Interviewer: The target is ribonuclease H from Rubrobacteraceae: MSGREISRRLTPLSEQEAHVYTDGASTGSRGPGGYGAVIISWNGKKQEISGGEQDTTNLRMEITAACVALETIDEGHTVTVHSDASYLINCMRRGWYKKWRENGWFNHRKEPVANRDLWERLLEATQRHQEVWWRKVKGHSKKAGVHKSGNDRADELAVSAKKEVDGDLESGPRTLSR

The starting minibinder is: MTMEEVVEKMKEWAKENGLKAKKTLDDDDEVEFEIRSSDDDELRGYATVYENSDGEVTLQLVVDGNEVFLDLD

This is the structural model for those sequences.
């Protein structure tokens, strides 16, 4: 795990690799948000997951999406996580979390690293699997790609969950669990 | 605010904090930057400015592992 660069070559789903497509959304810098994930298990099983939170950020929702996806997909396989969140992808690929774990989750300026709760959850979820690979997808490119449709769907799920939470008070009896 | 205005606010913040923004992606609806130390060019973070699915211009700015929220008013 240490020092290994994520070597990501897109492979067709027909080759039985497990893939997750994750996205997060929020209103403004802090407010209602949602996460979405599309999971394609190595045996071809497809699952969709989403959820919302009233008071969150984009980064929190993006990390949460990855956590939920890796917690849901069957354990013990190689999984590729596709996300357009550059910070998430680079943290995991470059191993920034290793320095944070070694120094008690402080940056070099002696400030606490934000979202430690979610980073620790993500690391635990990742360890459930034999290998997890992290791949950046261009989230707003107009070009079709092999994995773009999965990330587009994850975006739709995240936005829908955000709107459901944001509109919760207006839904009446459909304001279900808040 | 336009994406250009948000980028300029981010660059002003970076300069005030001894940092500089090095553009690494420039598409019609998304721009990304590495945030680096002005002194020694050390990579300190990332900034992404894009239009989200609701049509809002969004800034994600993370430096030294911490999200930075700018007042864009």
């Amino acid at each position: 795990m240490s020092g290994r660069e994520i070597s990501r070559r897109l492979t067709p789903l027909s080759e039985q690799e497990a893939h997750v497509y994750t996205d997060g959304a929020s209103t403004g810098s802090r407010g209602p948000g949602g996460y979405g994930a599309v999971i394609i298990s190595w045996n071809g099983k497809k699952q969709e997951i989403s959820g919302g939170e009233q008071d969150t950020t984009n980064l929190r929702m993006e990390i949460t999406a990855a956590c939920v996806a890796l917690e849901t997909i069957d354990e013990g396989h190689t999984v590729t996580v596709h996300s357009d969140a550059s910070y998430l992808i680079n943290c995991m690929r470059r191993g920034w979390y290793k320095k944070w774990r070694e120094n008690g989750w402080f940056n070099h300026r002696k400030e606490p690293v934000a979202n430690r709760d979610l980073w620790e959850r993500l690391l635990e979820a990742t360890q459930r699997h034999q290998e997890v690979w992290w791949r950046k997808v261009k989230g707003h490119s107009k070009k079709a790609g092999v994995h773009k449709s999965g990330n587009d769907r994850a975006d739709e799920l995240a936005v829908s969950a955000k709107k459901e939470v944001d509109g919760d008070l207006e839904s009446g009896p459909r304001t279900l669990s808040r | 605010m336009t994406m250009e205005e948000v980028v300029e606010k981010m660059k002003e913040w970076a300069k005030e904090n001894g940092l500089k923004a090095k553009k690494t992606l420039d598409d019609d609806d998304e721009v990304e930057f590495e945030i680096r130390s002005s002194d020694d060019d050390e990579l300190r973070g990332y900034a992404t400015v894009y239009e989200n699915s609701d049509g809002e211009v969004t800034l994600q700015l993370v430096v030294d592992g911490n999200e930075v929220f700018l007042d864009l008013d």

Designer: All structures and binding effects here are computed predictions, with no experimental measurements behind them.

Interviewer: What does Leu25Tyr do to the binder?

Designer: Leu25 grazes target Lys138. The variant ties by the score, so the starting design remains the reference. Tyrosine rests more fully against that lysine, apparently to little benefit.

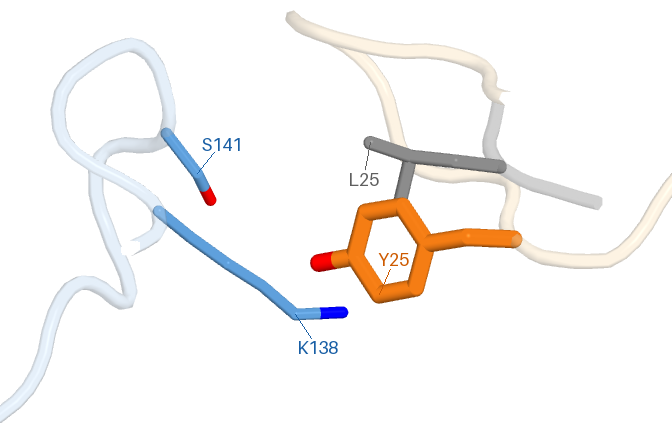
Leu25Tyr near target Lys138 and Ser141, with the old side chain gray, the new one orange and target residues blue. Throughout, dashed lines are the polar contacts of just the one model drawn; a bond that most other predictions lack is treated as absent in the text.

Interviewer: What about Leu43Lys, Glu56Thr and Gly65Phe together?

Designer: Leu43 brushes target Arg94, Glu56 has no stable contact, and Gly65's backbone hydrogen-bonds to target Tyr87 and Ala114. This variant is inferior by the score. It cannot be placed reliably; phenylalanine may disrupt the glycine's loop, but no substitution is isolated.

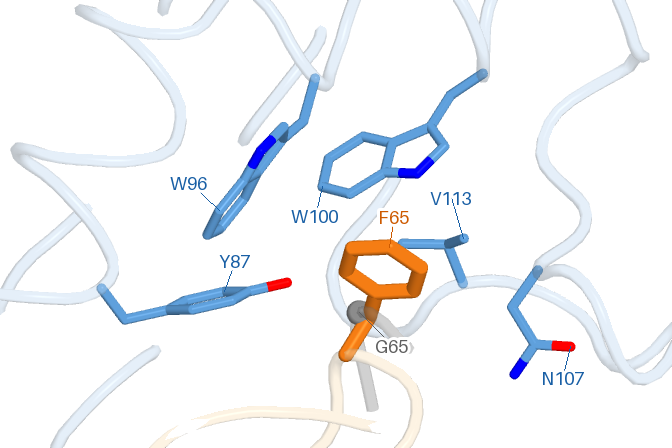
Gly65Phe near target Tyr87, Trp96 and Trp100.

Interviewer: And Glu30Arg, Glu34Leu and Glu67Thr?

Designer: Glu30 skims target Lys136, Gly139 and His140, and Glu34 skims target Arg94. Glu67 hydrogen-bonds to target Thr57 and lies against Leu59. Together, the substitutions are expected to reduce affinity. No dependable binding arrangement emerges, possibly because removing acidic groups suits this rather basic site poorly.

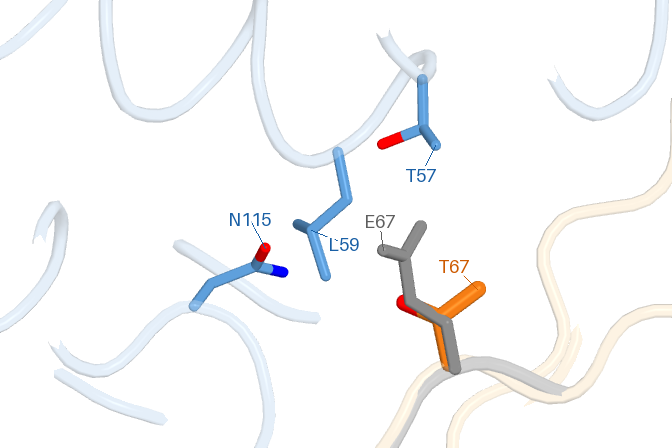
Glu67Thr overlaid on the reference pose, near target Thr57, Leu59 and Asn115.

Interviewer: How does Leu43Ser fare?

Designer: Leu43 sits in a loop, just reaching target Arg94. Predicted affinity is essentially unchanged. Serine grazes target Arg94 and Trp96, so one marginal contact seems to replace another.

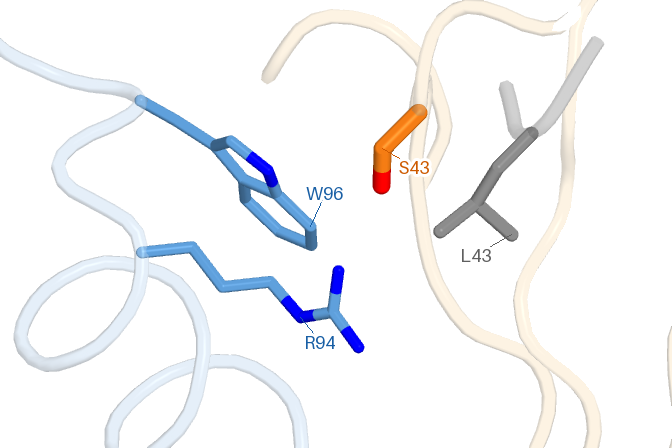
Leu43Ser beside target Arg94 and Trp96.

Interviewer: What about Leu19Tyr?

Designer: Leu19, on the first strand, has no lasting target contact. The variant is far superior by the score and becomes the reference. Tyrosine hydrogen-bonds to target Arg109 and lies against it, while binder Asn17 gains a backbone hydrogen bond to the same arginine. The ring and hydroxyl probably supply reach and polarity that leucine lacks.

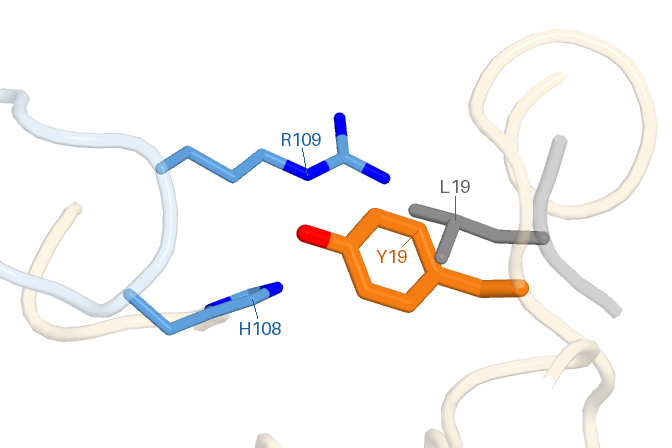
Leu19Tyr beside target His108 and Arg109.

Interviewer: And Leu43Met?

Designer: Leu43 now rests against target Arg94 and Trp96. Methionine is expected to reduce affinity. It keeps both contacts and polar links appear elsewhere, but binder Tyr19 and Phe69 lose their packing against target Arg109 and Thr57, respectively. Those losses may outweigh the gains.

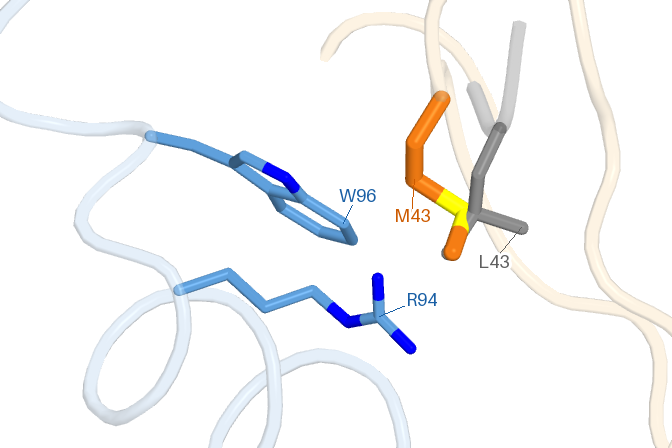
Leu43Met beside target Arg94 and Trp96.

Interviewer: What happens with Gly45Phe, Gln60Thr and Gly65Trp?

Designer: Gly45 lightly touches target Tyr87, Gln60 brushes target Asn58 and Leu59, and Gly65 makes its backbone bonds to target Tyr87 and Ala114. By the score, this combination is far inferior. Its placement is uncertain, though crowding from two large rings replacing glycines is a plausible cause.

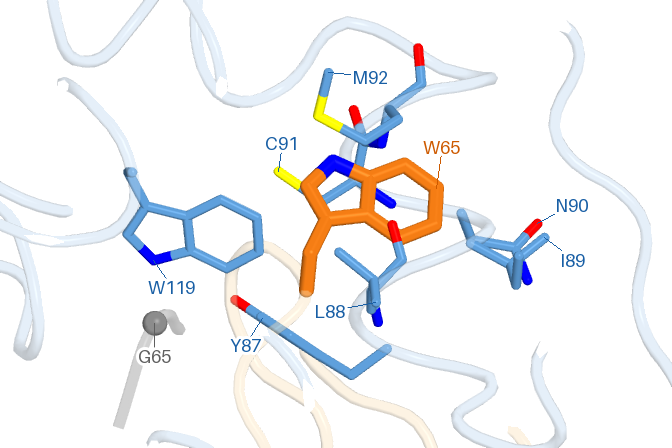
Gly65Trp overlaid on the reference pose, near target Tyr87, Asn90 and Trp119.

Interviewer: What does Gln60Glu do?

Designer: Gln60, on the fourth strand, only skims target Asn58 and Leu59. The variant is level by the score and is not kept. Glutamate adds a hydrogen bond to target Asn58, perhaps offset by the cost of taking its charge out of water.

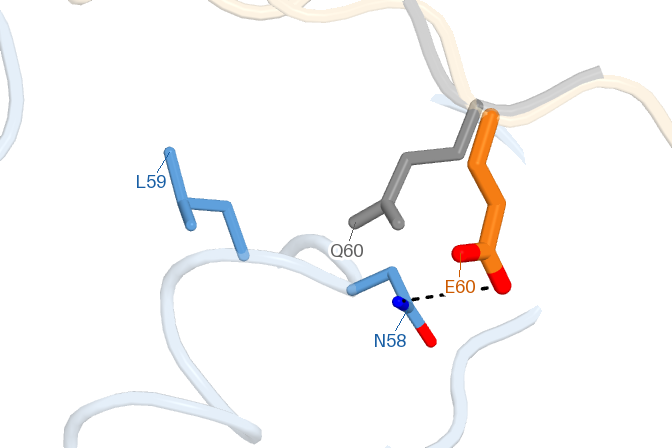
Gln60Glu beside target Asn58 and Leu59.

Interviewer: And Glu30Tyr?

Designer: Glu30, on the second strand, leans against target His140 in this reference. No real change in affinity is expected, so glutamate stays. Tyrosine hydrogen-bonds to target Lys136 and contacts Gly139, seemingly an even trade.

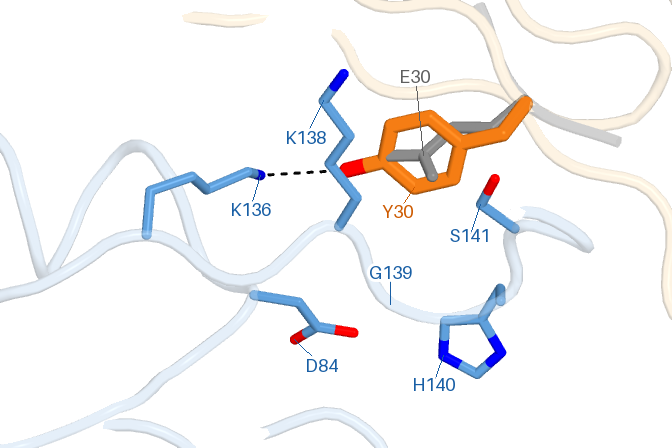
Glu30Tyr near target Lys136, Gly139 and His140.

Interviewer: How about Leu25Phe, Glu30Asp and Glu67Arg?

Designer: Leu25 contacts target Lys138, and Glu30 target His140. Glu67 hydrogen-bonds to target Thr57 and the backbone of Leu59, against which it also packs. A large reduction in affinity is predicted. There is no trustworthy pose to inspect. Arginine probably cannot replace glutamate as a hydrogen-bond acceptor, although the other substitutions may contribute.

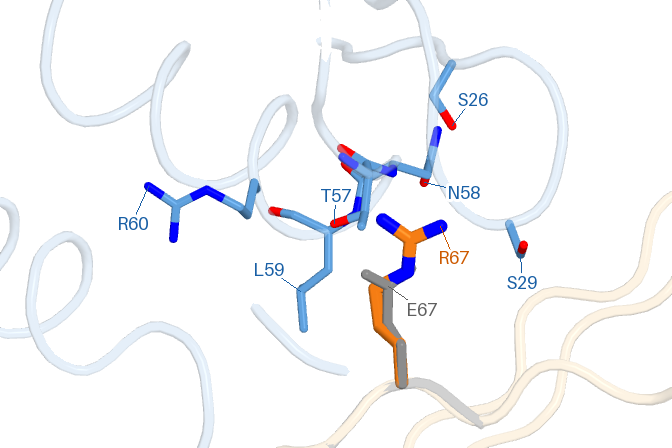
Glu67Arg overlaid on the reference pose, near target Thr57, Leu59 and Arg60.

Interviewer: What happens with Asp64Gly?

Designer: Asp64, in a loop, hydrogen-bonds to target His108 and meets target Asn107 through packing and a backbone hydrogen bond. The substitution is expected to enhance affinity greatly, and joins Tyr19 in the reference. Glycine keeps only the backbone bond, but binder Tyr19 now bonds to target His108, and binder Asn66 to the backbone of target Pro112. Glycine's conformational freedom may let the loop settle more favorably.

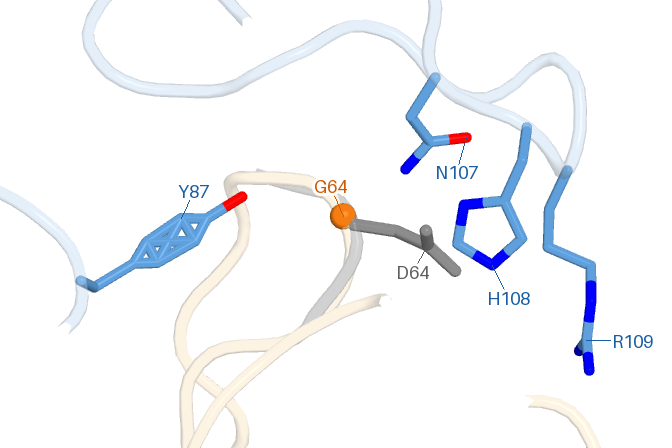
Asp64Gly near target Asn107, His108 and Arg109.

Interviewer: And Tyr50Arg?

Designer: Tyr50, on the third strand, has no persistent target contact in this reference. The two designs are comparable by the score, so the reference stands. Arginine forms a salt bridge and a backbone-directed hydrogen bond with target Asp84; these contacts do not explain the lack of gain.

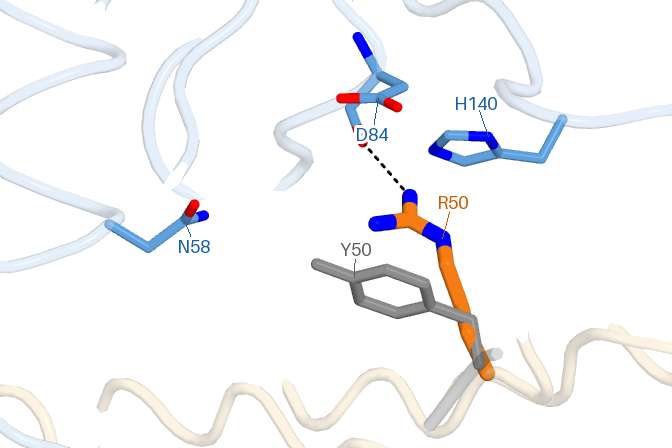
Tyr50Arg near target Asn58, Asp84 and His140.

Interviewer: What about Asp27Glu?

Designer: Asp27, on the first strand, forms a salt bridge with target Lys138. Expected affinity holds steady, and aspartate stays. Glutamate makes the same bridge, suggesting that the flexible lysine accommodates either length.

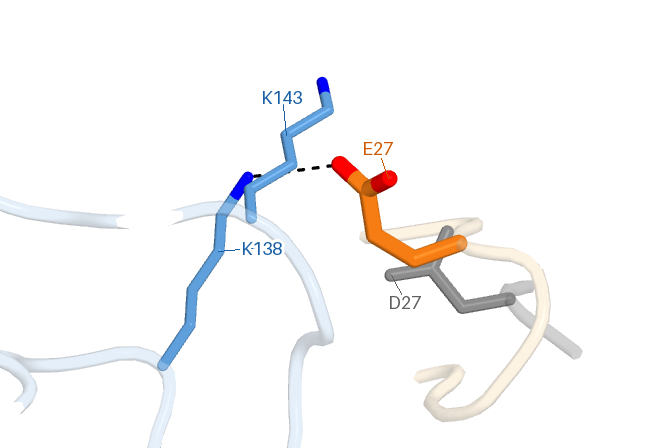
Asp27Glu near target Lys138 and Lys143.

Interviewer: How does Glu32Met fare?

Designer: Glu32, on the second strand, hydrogen-bonds to target Ser86. The variant is inferior by the score. Methionine lies against target Lys136 instead, and the added packing probably fails to repay the lost polar bond.

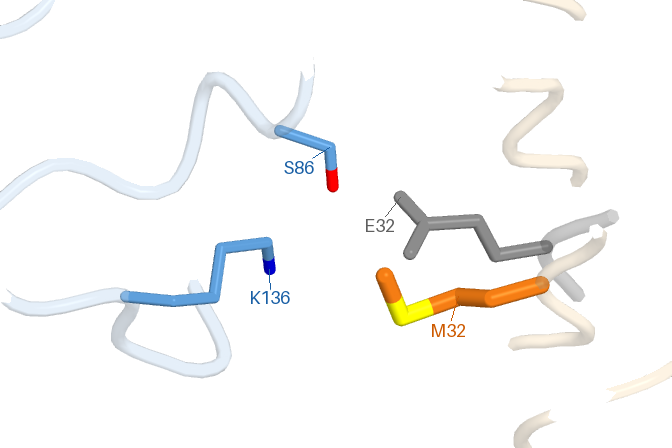
Glu32Met beside target Ser86 and Lys136.

Interviewer: And Tyr19Glu, Glu30Tyr and Gly64His together?

Designer: Tyr19 bonds to target His108 and Arg109, Glu30 grazes target Gly139 and His140, and Gly64's backbone bonds to target Asn107. The combination is expected to reduce affinity. The binder sits differently, with Tyr30 against target Leu59 and Tyr87, and neither Glu19 nor His64 holding a contact. Since Glu30Tyr alone is neutral in an earlier reference, the other two substitutions are likelier causes, though they cannot be separated.

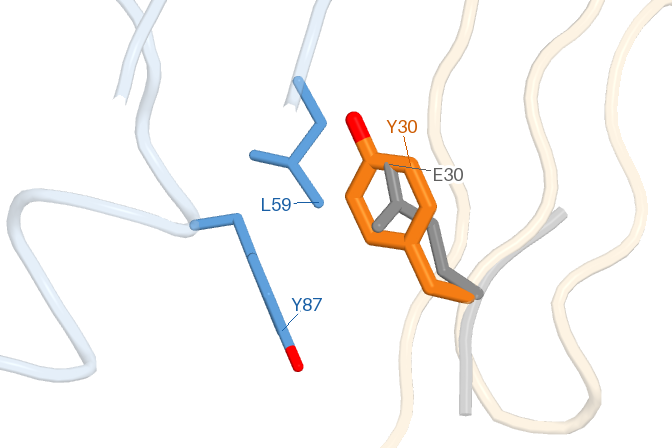
Glu30Tyr near target Leu59 and Tyr87, with the reference binder overlaid on the variant's pose.

Interviewer: What about Leu25Glu, Tyr50Arg and Gln60His?

Designer: Leu25 and Tyr50 lack stable contacts here, while Gln60 brushes target Asn58, Leu59 and Glu62. Superior by the score, this variant becomes the reference. Glu25 just reaches target Lys138, Arg50 packs against and hydrogen-bonds to target His140, and His60 rests on target Asn58. Binder Glu67 also gains packing against target Thr57. Several small gains may add up, but no substitution earns individual credit, and Tyr50Arg alone is neutral.

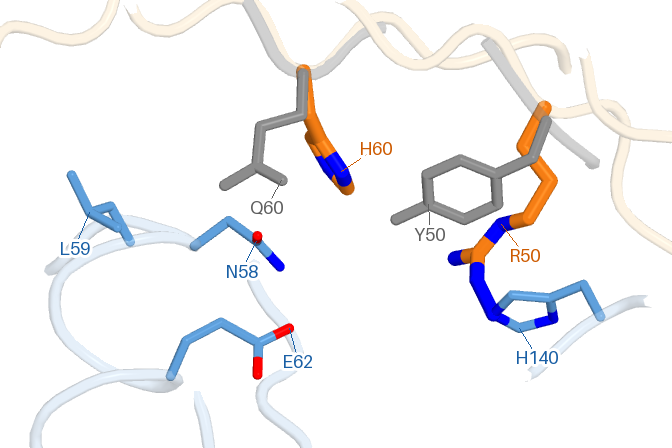
Tyr50Arg and Gln60His near target Asn58, Leu59, Glu62 and His140.

Interviewer: Which design is best overall?

Designer: The one carrying Leu19Tyr, Leu25Glu, Tyr50Arg, Gln60His and Asp64Gly. It is far superior to the start by the score, and its interface is confidently predicted. Its sequence is: MTMEEVVEKMKEWAKENGYKAKKTEDDDDEVEFEIRSSDDDELRGYATVRENSDGEVTLHLVVGGNEVFLDLD

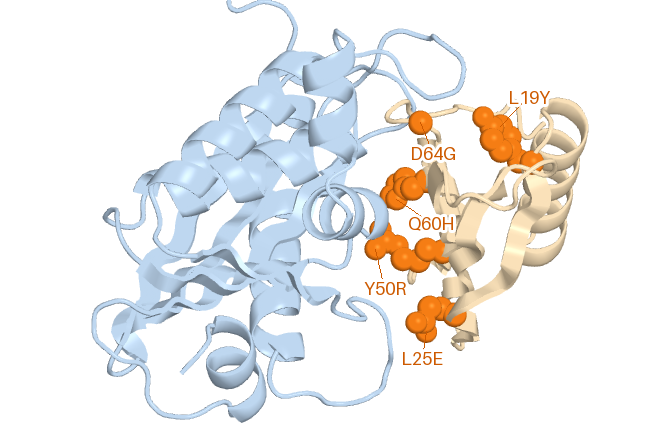
The final complex, with the target pale blue, the binder pale orange and side chains that differ from the start as orange spheres.

Interviewer: What does this target want from a binder?

Designer: The predictions most clearly favor engaging the target loop from Asn107 to Ala114. Binder position 19 suits tyrosine, whose ring and hydroxyl can reach target His108 and Arg109. Glycines at binder positions 64 and 65 offer backbone bonds to target Asn107 and Tyr87, with binder Asn66 bonding to the target backbone alongside.

They also favor keeping hydrogen-bond acceptors at binder Glu32, facing target Ser86 and Lys136, and binder Glu67, facing target Thr57 and Leu59. Binder Leu43, Tyr46, Val62 and Phe69 supply nonpolar and aromatic packing, although the last three are never varied. Binder Glu25, Arg50 and His60 are favored as a set.

The predictions argue against methionine at binder position 32 or 43 and, on the weaker evidence of combined substitutions, against bulky rings at 65 or replacing Glu67. An extra hydrogen bond or salt bridge alone often leaves predicted affinity unchanged, so the favored designs add contacts while preserving the loop's backbone bonds and the acidic anchors.